# Side-chain changes in a minibinder against a WXG100 protein

A tryptophan in a loop between helices, the W of the family's WXG motif, marks one end of the site on this bacterial WXG100 family type VII secretion target. All structures and binding effects described here are computed, not observed.

Target: MAIIGAVELLVTPDVLNQKAVEVEKNISNMRQRFDTMKTLVEKSKGYWIGEAGDMHRQNYSEQQDNIDQVLNRLSEHPIDLRSIAQTYSATELKVENIIQSLPGDVL

Starting minibinder, 82 residues: MEEMLEKIEKFLENADSMSPKEIADEAQKLKEEGEKVAKKAEKKMEDDPDGVSIEEKFNALQLVFMVKELSIIKGIFLGPNQ

Backbone model:
């Protein structure tokens, strides 16, 4: 799928297949869960006011942006997943095998 | 895996009734537990990639991202007491 998942489903129903539908459902669920986490972070403004708190919330926002980029790529072009996985491999957790195992030809 | 994601979701649903210290402590606990579950899932996919469903792969990816964000959330809610 060289496409944005949910948008492509709305525009081109004939390309719907079981794998594409399953991918879109998983991406939608992930977005909802991350929106909930974002709301919790935003509420911290009532607790931690000031420049240091703002910097920590900015760090969170940058992580959310990175996650959104991964989700967008998964919706549009799974072939690029390996380069995205290598970008995230510098963490305590190695996700490279997980991302590389996602179906590259589903979309 | 689904149990771990449900624990995180339950925490997020209850966070409005928790103090900042309680949020930080729970986020750290869930981060540590989530890391163990994510590593186990990574090994399973490395050992038997065809035996892991698409849904299970997405759940593992989601968990890894959540673990990274829980670490940040812990720091935010420790706040000035870091």
């Amino acid at each position: 799928m060289a496409i944005i998942g949910a948008v492509e489903l709305l525009v081109t129903p004939d390309v719907l297949n079981q794998k594409a539908v399953e991918v879109e459902k998983n991406i939608s669920n992930m977005r909802q869960r991350f929106d909930t986490m974002k709301t919790l972070v935003e509420k911290s403004k009532g607790y931690w006011i000031g420049e240091a708190g703002d910097m920590h919330r900015q760090n969170y926002s940058e992580q959310q942006d990175n996650i959104d980029q991964v989700l967008n790529r998964l919706s549009e072009h799974p072939i690029d997943l390996r380069s995205i996985a290598q970008t995230y491999s510098a963490t305590e957790l190695k996700v490279e095998n997980i991302i590389q195992s996602l179906p590259g030809d589903v979309l | 895996m689904e149990e771990m994601l449900e624990k995180i979701e339950k925490f997020l649903e209850n966070a409005d009734s928790m103090s900042p210290k309680e949020i930080a402590d729970e986020a750290q606990k869930l981060k540590e537990e989530g890391e163990k579950v994510a590593k186990k899932a990574e090994k399973k996919m490395e050992d038997d990639p065809d035996g892991v469903s698409i849904e299970e792969k997405f759940n593992a990816l989601q968990l890894v991202f959540m673990v990274k964000e829980l670490s940040i959330i812990k720091g935010i809610f420790l706040g000035p007491n870091q």

Each candidate applies changes to the incumbent, the best binder so far, and is compared with it.

## E55K and I72K

The binder is modified through E55K and I72K, and its predicted affinity falls sharply. In binder helix 3, Glu55 grazes target Glu22 and Asn26, while Ile72 rests against target Tyr60 and Gln63. The candidate has no reliable pose, so neither lysine can be singled out.

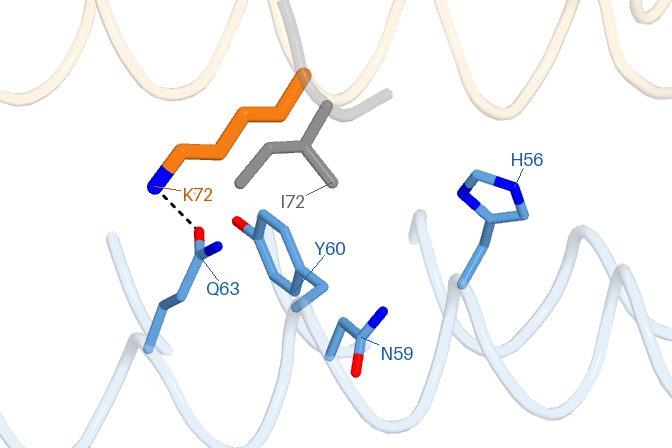
I72K near target Tyr60 and Gln63, with the old side chain gray, the new one orange and target residues blue. These views use one predicted model apiece and draw its polar contacts as dashes; the description keeps to bonds found in a majority of the models.

## P20A, I72V and I73Q

With P20A, I72V and I73Q, predicted binding goes down steeply. Binder Ile73 covers target Met37, Leu40, Val41 and Tyr60; in a shifted pose, Gln73 retains only Leu40 and hydrogen-bonds to target Tyr47. A polar amide probably suits this hydrophobic patch poorly. Binder Val72 moves to target Trp48 and His56, while Ala20 keeps proline's contact with Tyr47.

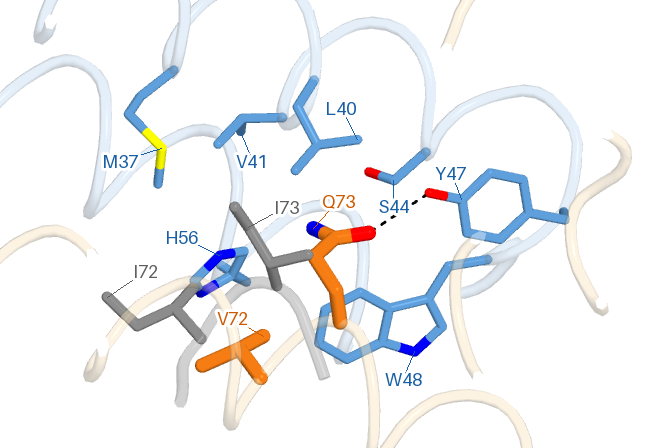
I73Q and I72V near target Met37, Leu40, Tyr47 and Trp48.

## F58M, E69P and F77W

F58M, E69P and F77W are expected to strengthen the complex, and are carried forward. Binder Pro69 gives up glutamate's hydrogen bonds but stays against target Phe34, Tyr60 and Ile67, plausibly sparing the cost of burying a charge. Binder Trp77 extends beyond target Leu40 and Ser44 to Lys43 and Tyr47, and Met58 trades target Ile27 and Leu102 for Met30. Their separate contributions are unknown.

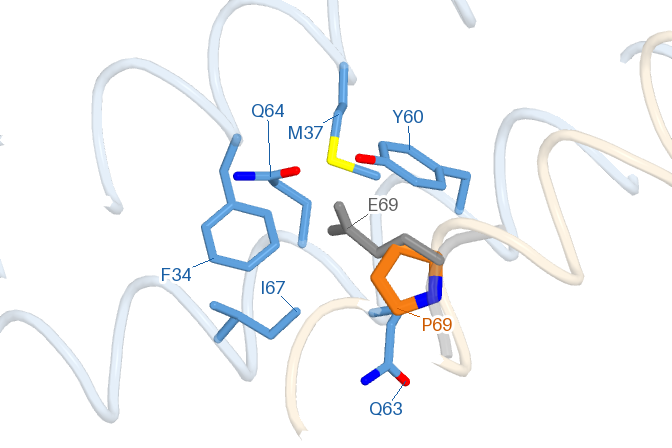
E69P near target Phe34, Tyr60 and Ile67.

## E42L and I72M

E42L and I72M modify the binder, and its computed affinity rises, making this the incumbent. In binder helix 2, Leu42 replaces a hydrogen bond to target Asn97 with packing against Ala85 and Tyr88. Binder Met72 keeps target Tyr60 and Gln63, adding Asn59 and a backbone hydrogen bond to His56. Either change may help by burying more surface.

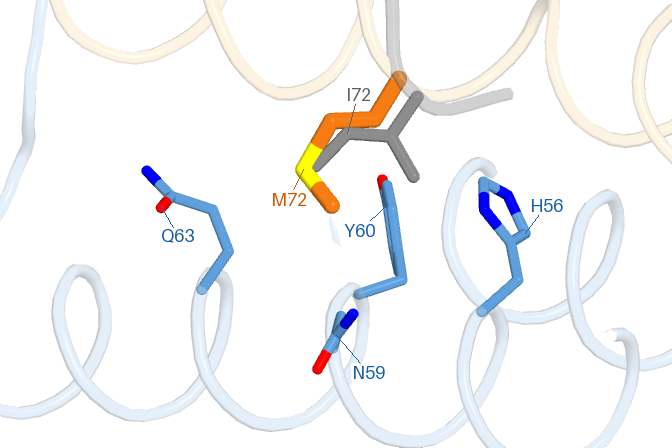
I72M near target His56, Asn59, Tyr60 and Gln63.

## L12D and V64A

Under L12D and V64A, modelled binding drops greatly. Binder Leu12, in helix 1, lies against target Arg33, Thr36 and Met37, and binder Val64 against target Tyr88. No dependable pose emerges, perhaps because both hydrophobic contacts are weakened at once.

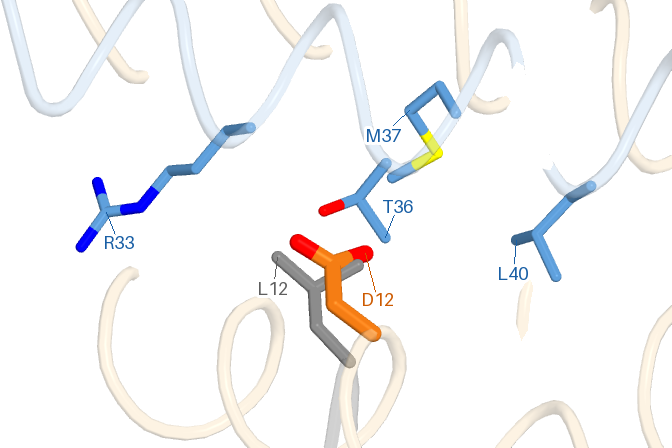
L12D near target Arg33, Thr36 and Met37.

## M58F, L70F and P80D

M58F, L70F and P80D are expected to weaken the complex. Binder Phe58 reaches more of the target, adding Ile27, Met30 and Leu81, but the pose shifts. Binder position 70 leaves target Met37 for His56, and Asp80 loses proline's packing against target Tyr47 and Trp48. These disturbances may outweigh the local gain.

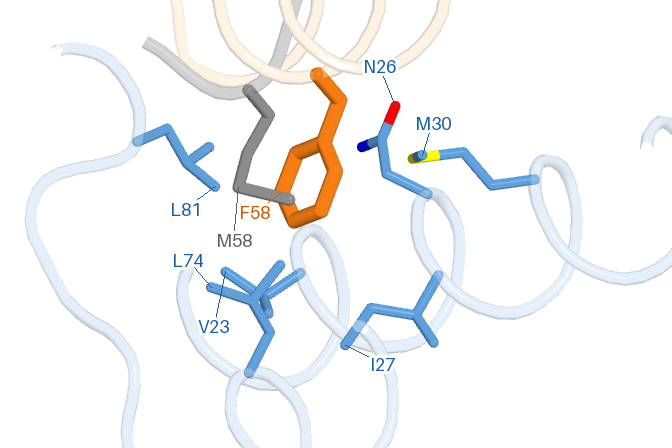
M58F near target Val23, Ile27, Met30 and Leu81.

## L12F, M66R and M72F

The binder receives L12F, M66R and M72F, and its predicted affinity falls far. Binder Met66 lies against target Arg33 and Phe34, where arginine could meet charge repulsion. The phenylalanines may crowd the contacts of binder Leu12 and Met72, but no reliable pose is available to check this.

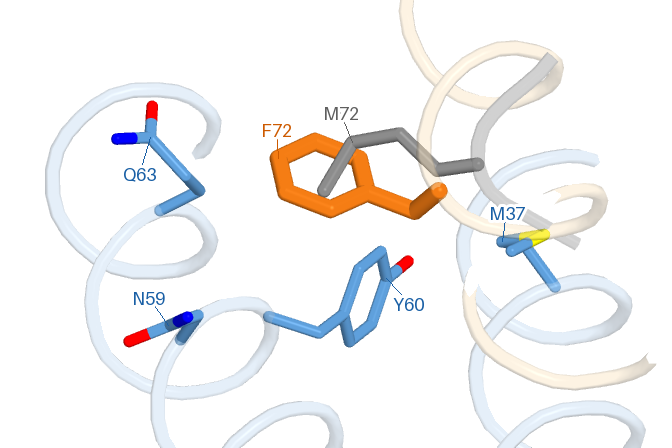
M72F near target Asn59, Tyr60 and Gln63.

## E9M, A38P and L70P

With E9M, A38P and L70P, computed binding goes down heavily, leaving the pose uncertain. The changes remove binder Glu9's salt bridge to target Arg33 and Leu70's contact with target Met37. Binder Ala38 has no stable target contact, but the prolines may distort helices 2 and 3.

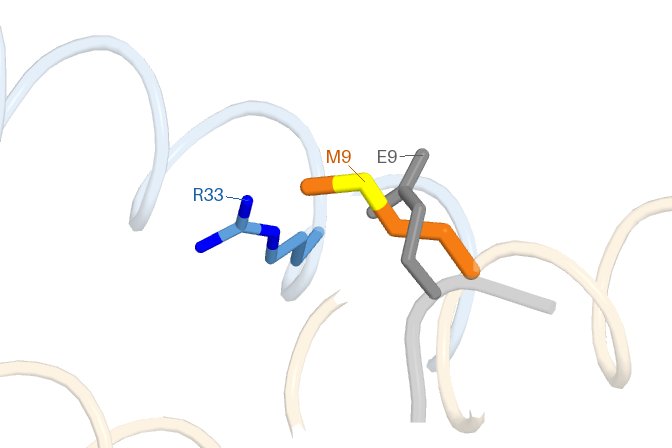
E9M near target Arg33, with the candidate laid onto the incumbent's pose.

## K57V, V67Y and I73F

K57V, V67Y and I73F are expected to weaken the complex greatly. Binder Val57 retains target Leu81, Tyr67 gains target Leu93, and Phe73 spreads over target Met37, Leu40, Val41 and Tyr60. However, binder Phe11 and Ile23 both lose Leu40, suggesting that added bulk displaces neighbouring side chains.

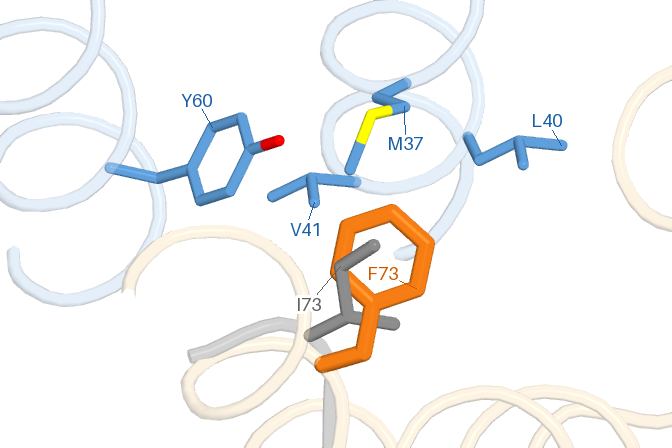
I73F near target Met37, Leu40, Val41 and Tyr60.

## E55Q

It is through E55Q alone that the binder is modified, and its predicted affinity rises. Binder Glu55 has no persistent partner, whereas Gln55 hydrogen-bonds to target Asn26, and binder Ile54 gains packing against target Glu22. The neutral amide can donate a hydrogen bond and may also relieve repulsion from Glu22. This candidate becomes the incumbent.

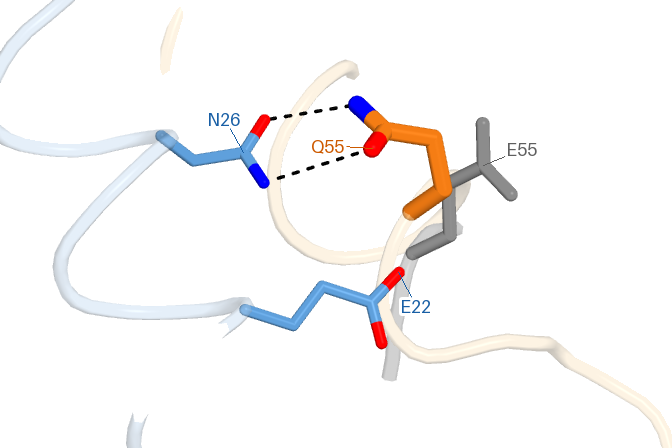
E55Q near target Glu22 and Asn26.

## E9D and M66L

With E9D and M66L, modelled binding stays about level, and the incumbent stands. Binder Asp9 preserves the salt bridge to target Arg33, while Leu66 loses Arg33 but keeps target Phe34 and Met37. Conserving charge and hydrophobicity appears sufficient here.

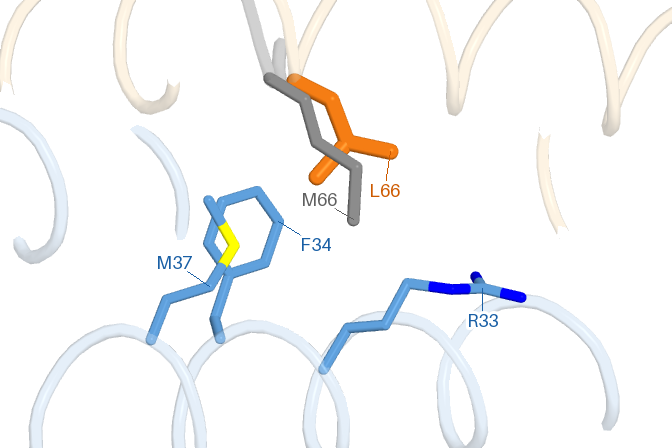
M66L near target Arg33, Phe34 and Met37.

## L5Y and L42E

L5Y and L42E are expected to weaken the complex severely. Binder Leu5 only brushes target Arg33, while Leu42 sits against target Ala85. Neither replacement holds a contact, and the pose shifts, consistent with a useful role for nonpolar packing at position 42.

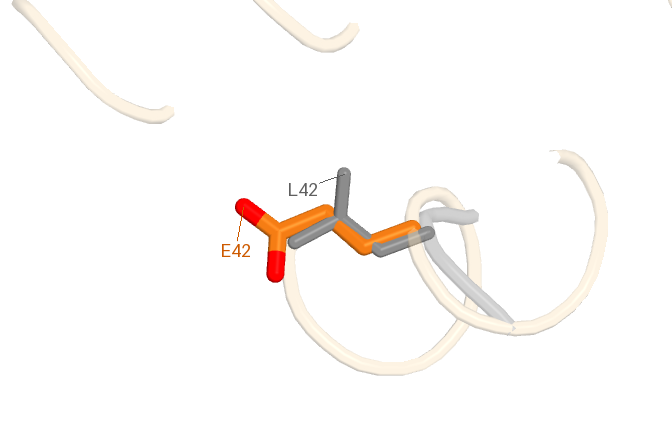
L42E with the incumbent laid onto the new pose and no target residue close enough to draw.

## K68L, G75H and G79P

K68L, G75H and G79P alter the binder, and its computed affinity falls sharply. Binder Leu68 keeps target Gln63, while His75 and Pro79 meet target His56 and Trp48, respectively. The pose shifts, and binder Ile73 loses target Tyr60, as Pro80 does Trp48. The glycines may supply room or flexibility at the end of helix 3.

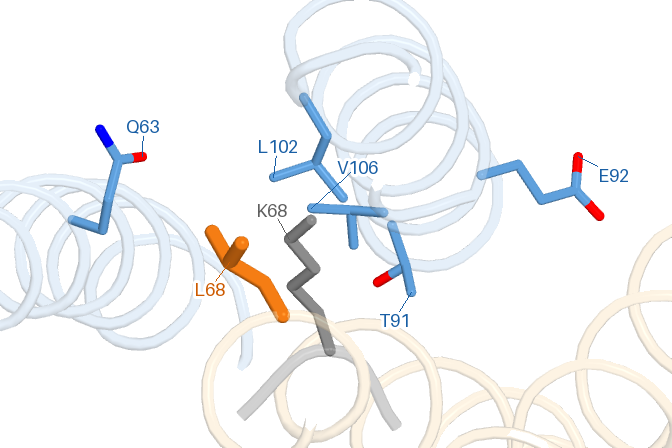
K68L with target Gln63, Thr91 and Glu92.

## E9R, Q55K and M72K

Under E9R, Q55K and M72K, predicted binding goes far down. Binder Arg9 forfeits the salt bridge to target Arg33, and Lys55 the hydrogen bond to target Asn26. Binder Lys72 pairs with target Glu62 in a shifted pose, which apparently does not compensate.

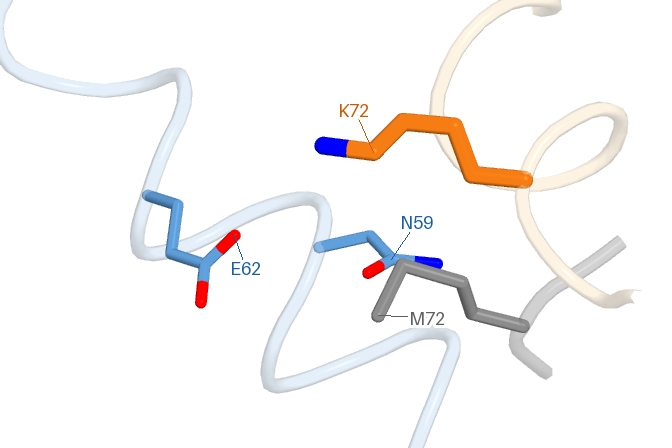
M72K near target Asn59 and Glu62, with the incumbent laid onto the new pose.

## L61I and Q62R

L61I and Q62R are expected to leave the complex much weaker. Binder Leu61 contacts target Ile84 and Ala85, whereas Ile61 merely grazes target Met30, so side-chain branching may matter. Binder Arg62 hydrogen-bonds to target Asn26 and Asn29 in place of Arg33, possibly avoiding the like charge.

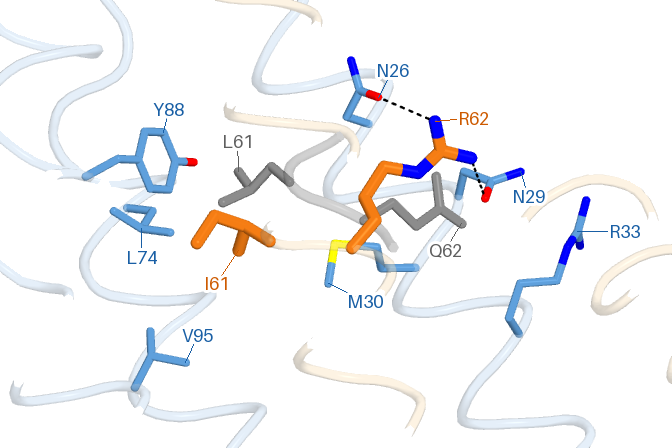
L61I and Q62R near target Asn26, Asn29, Met30 and Arg33.

## D16N, P20F and F65I

The binder takes on D16N, P20F and F65I, and its predicted affinity plunges, with no trustworthy pose. Binder Phe65 sits among target Met30, Phe34, Ile67, Val70, Leu71 and Tyr88, a pocket isoleucine probably underfills. The other changes remove the charge pairing with target Lys43 and enlarge the residue against target Tyr47.

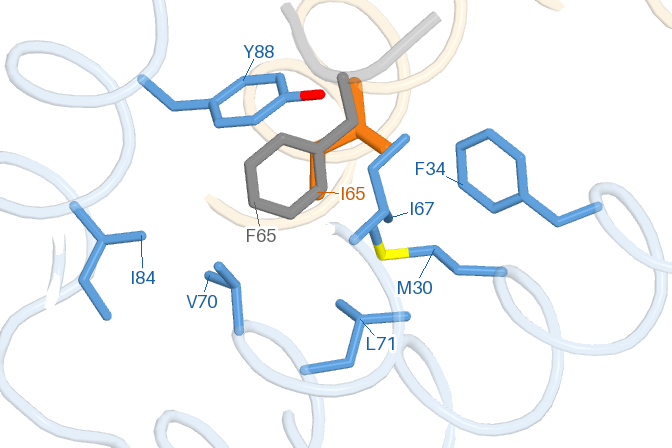
F65I near target Met30, Phe34, Ile67 and Tyr88, with the candidate laid onto the incumbent's pose.

## M72Y and N81W

With M72Y and N81W, computed binding drops steeply. Binder Tyr72 keeps methionine's partners, and Trp81 loses a marginal contact with target Tyr47, which explains little. Binder Ile73 loses target Val41 and Tyr60, so the cost may be indirect.

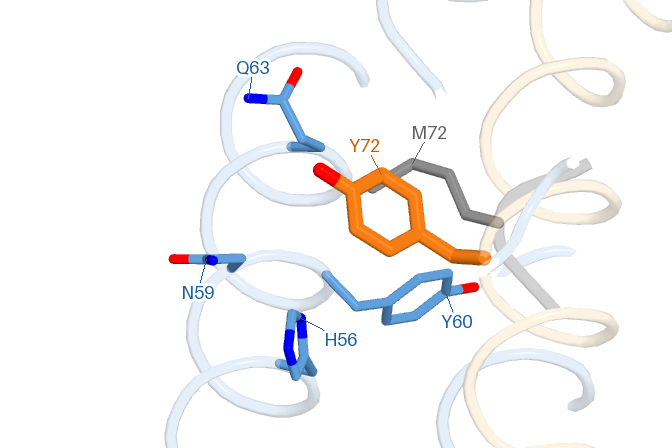
M72Y near target Asn59, Tyr60 and Gln63.

## L61M, F65Q and L70K

L61M, F65Q and L70K are expected to weaken the complex greatly, and no pose is reliable. Binder Gln65 would bring an amide into the hydrophobic pocket, and Lys70 a charge beside target Met37, both probably costly to bury. Binder Met61 also alters the side chain facing target Ile84 and Ala85.

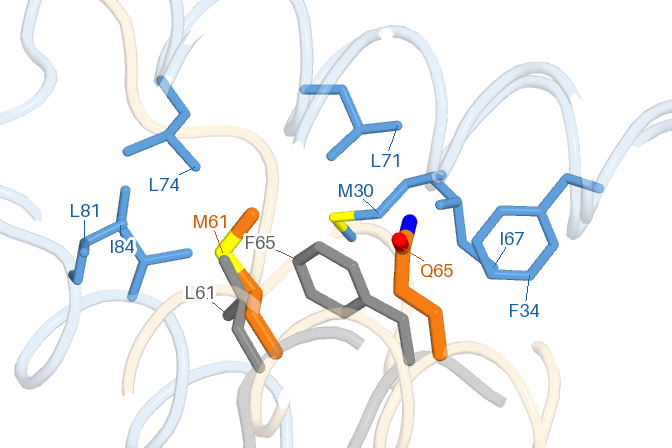
F65Q and L61M near target Met30, Phe34 and Ile84, with the candidate laid onto the incumbent's pose.

## L42K, M72H and L78F

L42K, M72H and L78F modify the binder, and its modelled affinity falls sharply. Binder position 42 moves from target Ala85 to Tyr88, His72 hydrogen-bonds to target Gln63, and Phe78 loses the backbone hydrogen bond to target Tyr47. The shifted pose also reduces packing by binder Phe65 and Ile73, which may explain the fall.

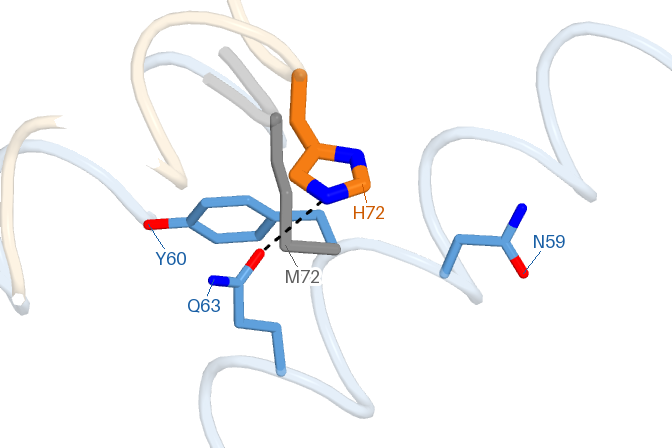
M72H near target Asn59, Tyr60 and Gln63.

## The resulting binder

The best design is the E55Q candidate, which also carries E42L, F58M, E69P, I72M and F77W. It is predicted to bind far better than the start, with a confidently modelled interface.

Final sequence: MEEMLEKIEKFLENADSMSPKEIADEAQKLKEEGEKVAKKALKKMEDDPDGVSIQEKMNALQLVFMVKPLSMIKGIWLGPNQ

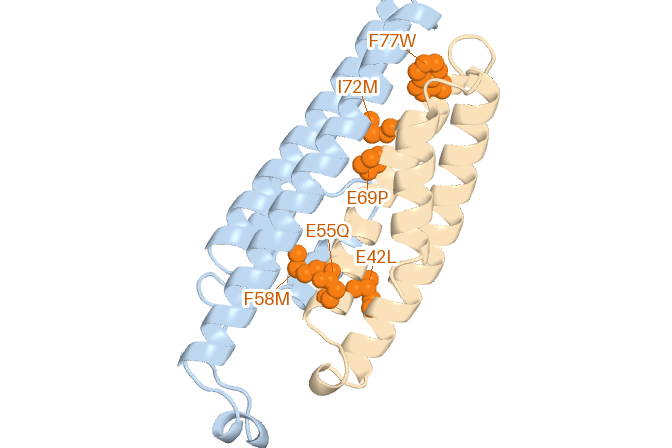
The final complex, with the target pale blue, the binder pale orange and side chains that differ from the start as orange spheres.

The predictions favor a hydrophobic face on binder helix 3: aromatic Phe65 in the pocket around target Phe34, aliphatic Ile73 against target Met37 and Val41, and Leu61 against target Ile84. Binder Met58, Pro69, flexible Met72 and broad Trp77 extend this face, flanked by Leu12 and Leu42 from the other helices. These preferences are inferred from grouped changes.

At the rim, the predictions favor an acid at binder position 9 for target Arg33, and neutral Gln55 for target Asn26, the only change tested alone. They disfavor combinations that put polar groups into the hydrophobic face, positive charge near target Arg33, aromatic bulk at binder positions 72 and 73, or larger residues in place of binder Gly75 and Gly79.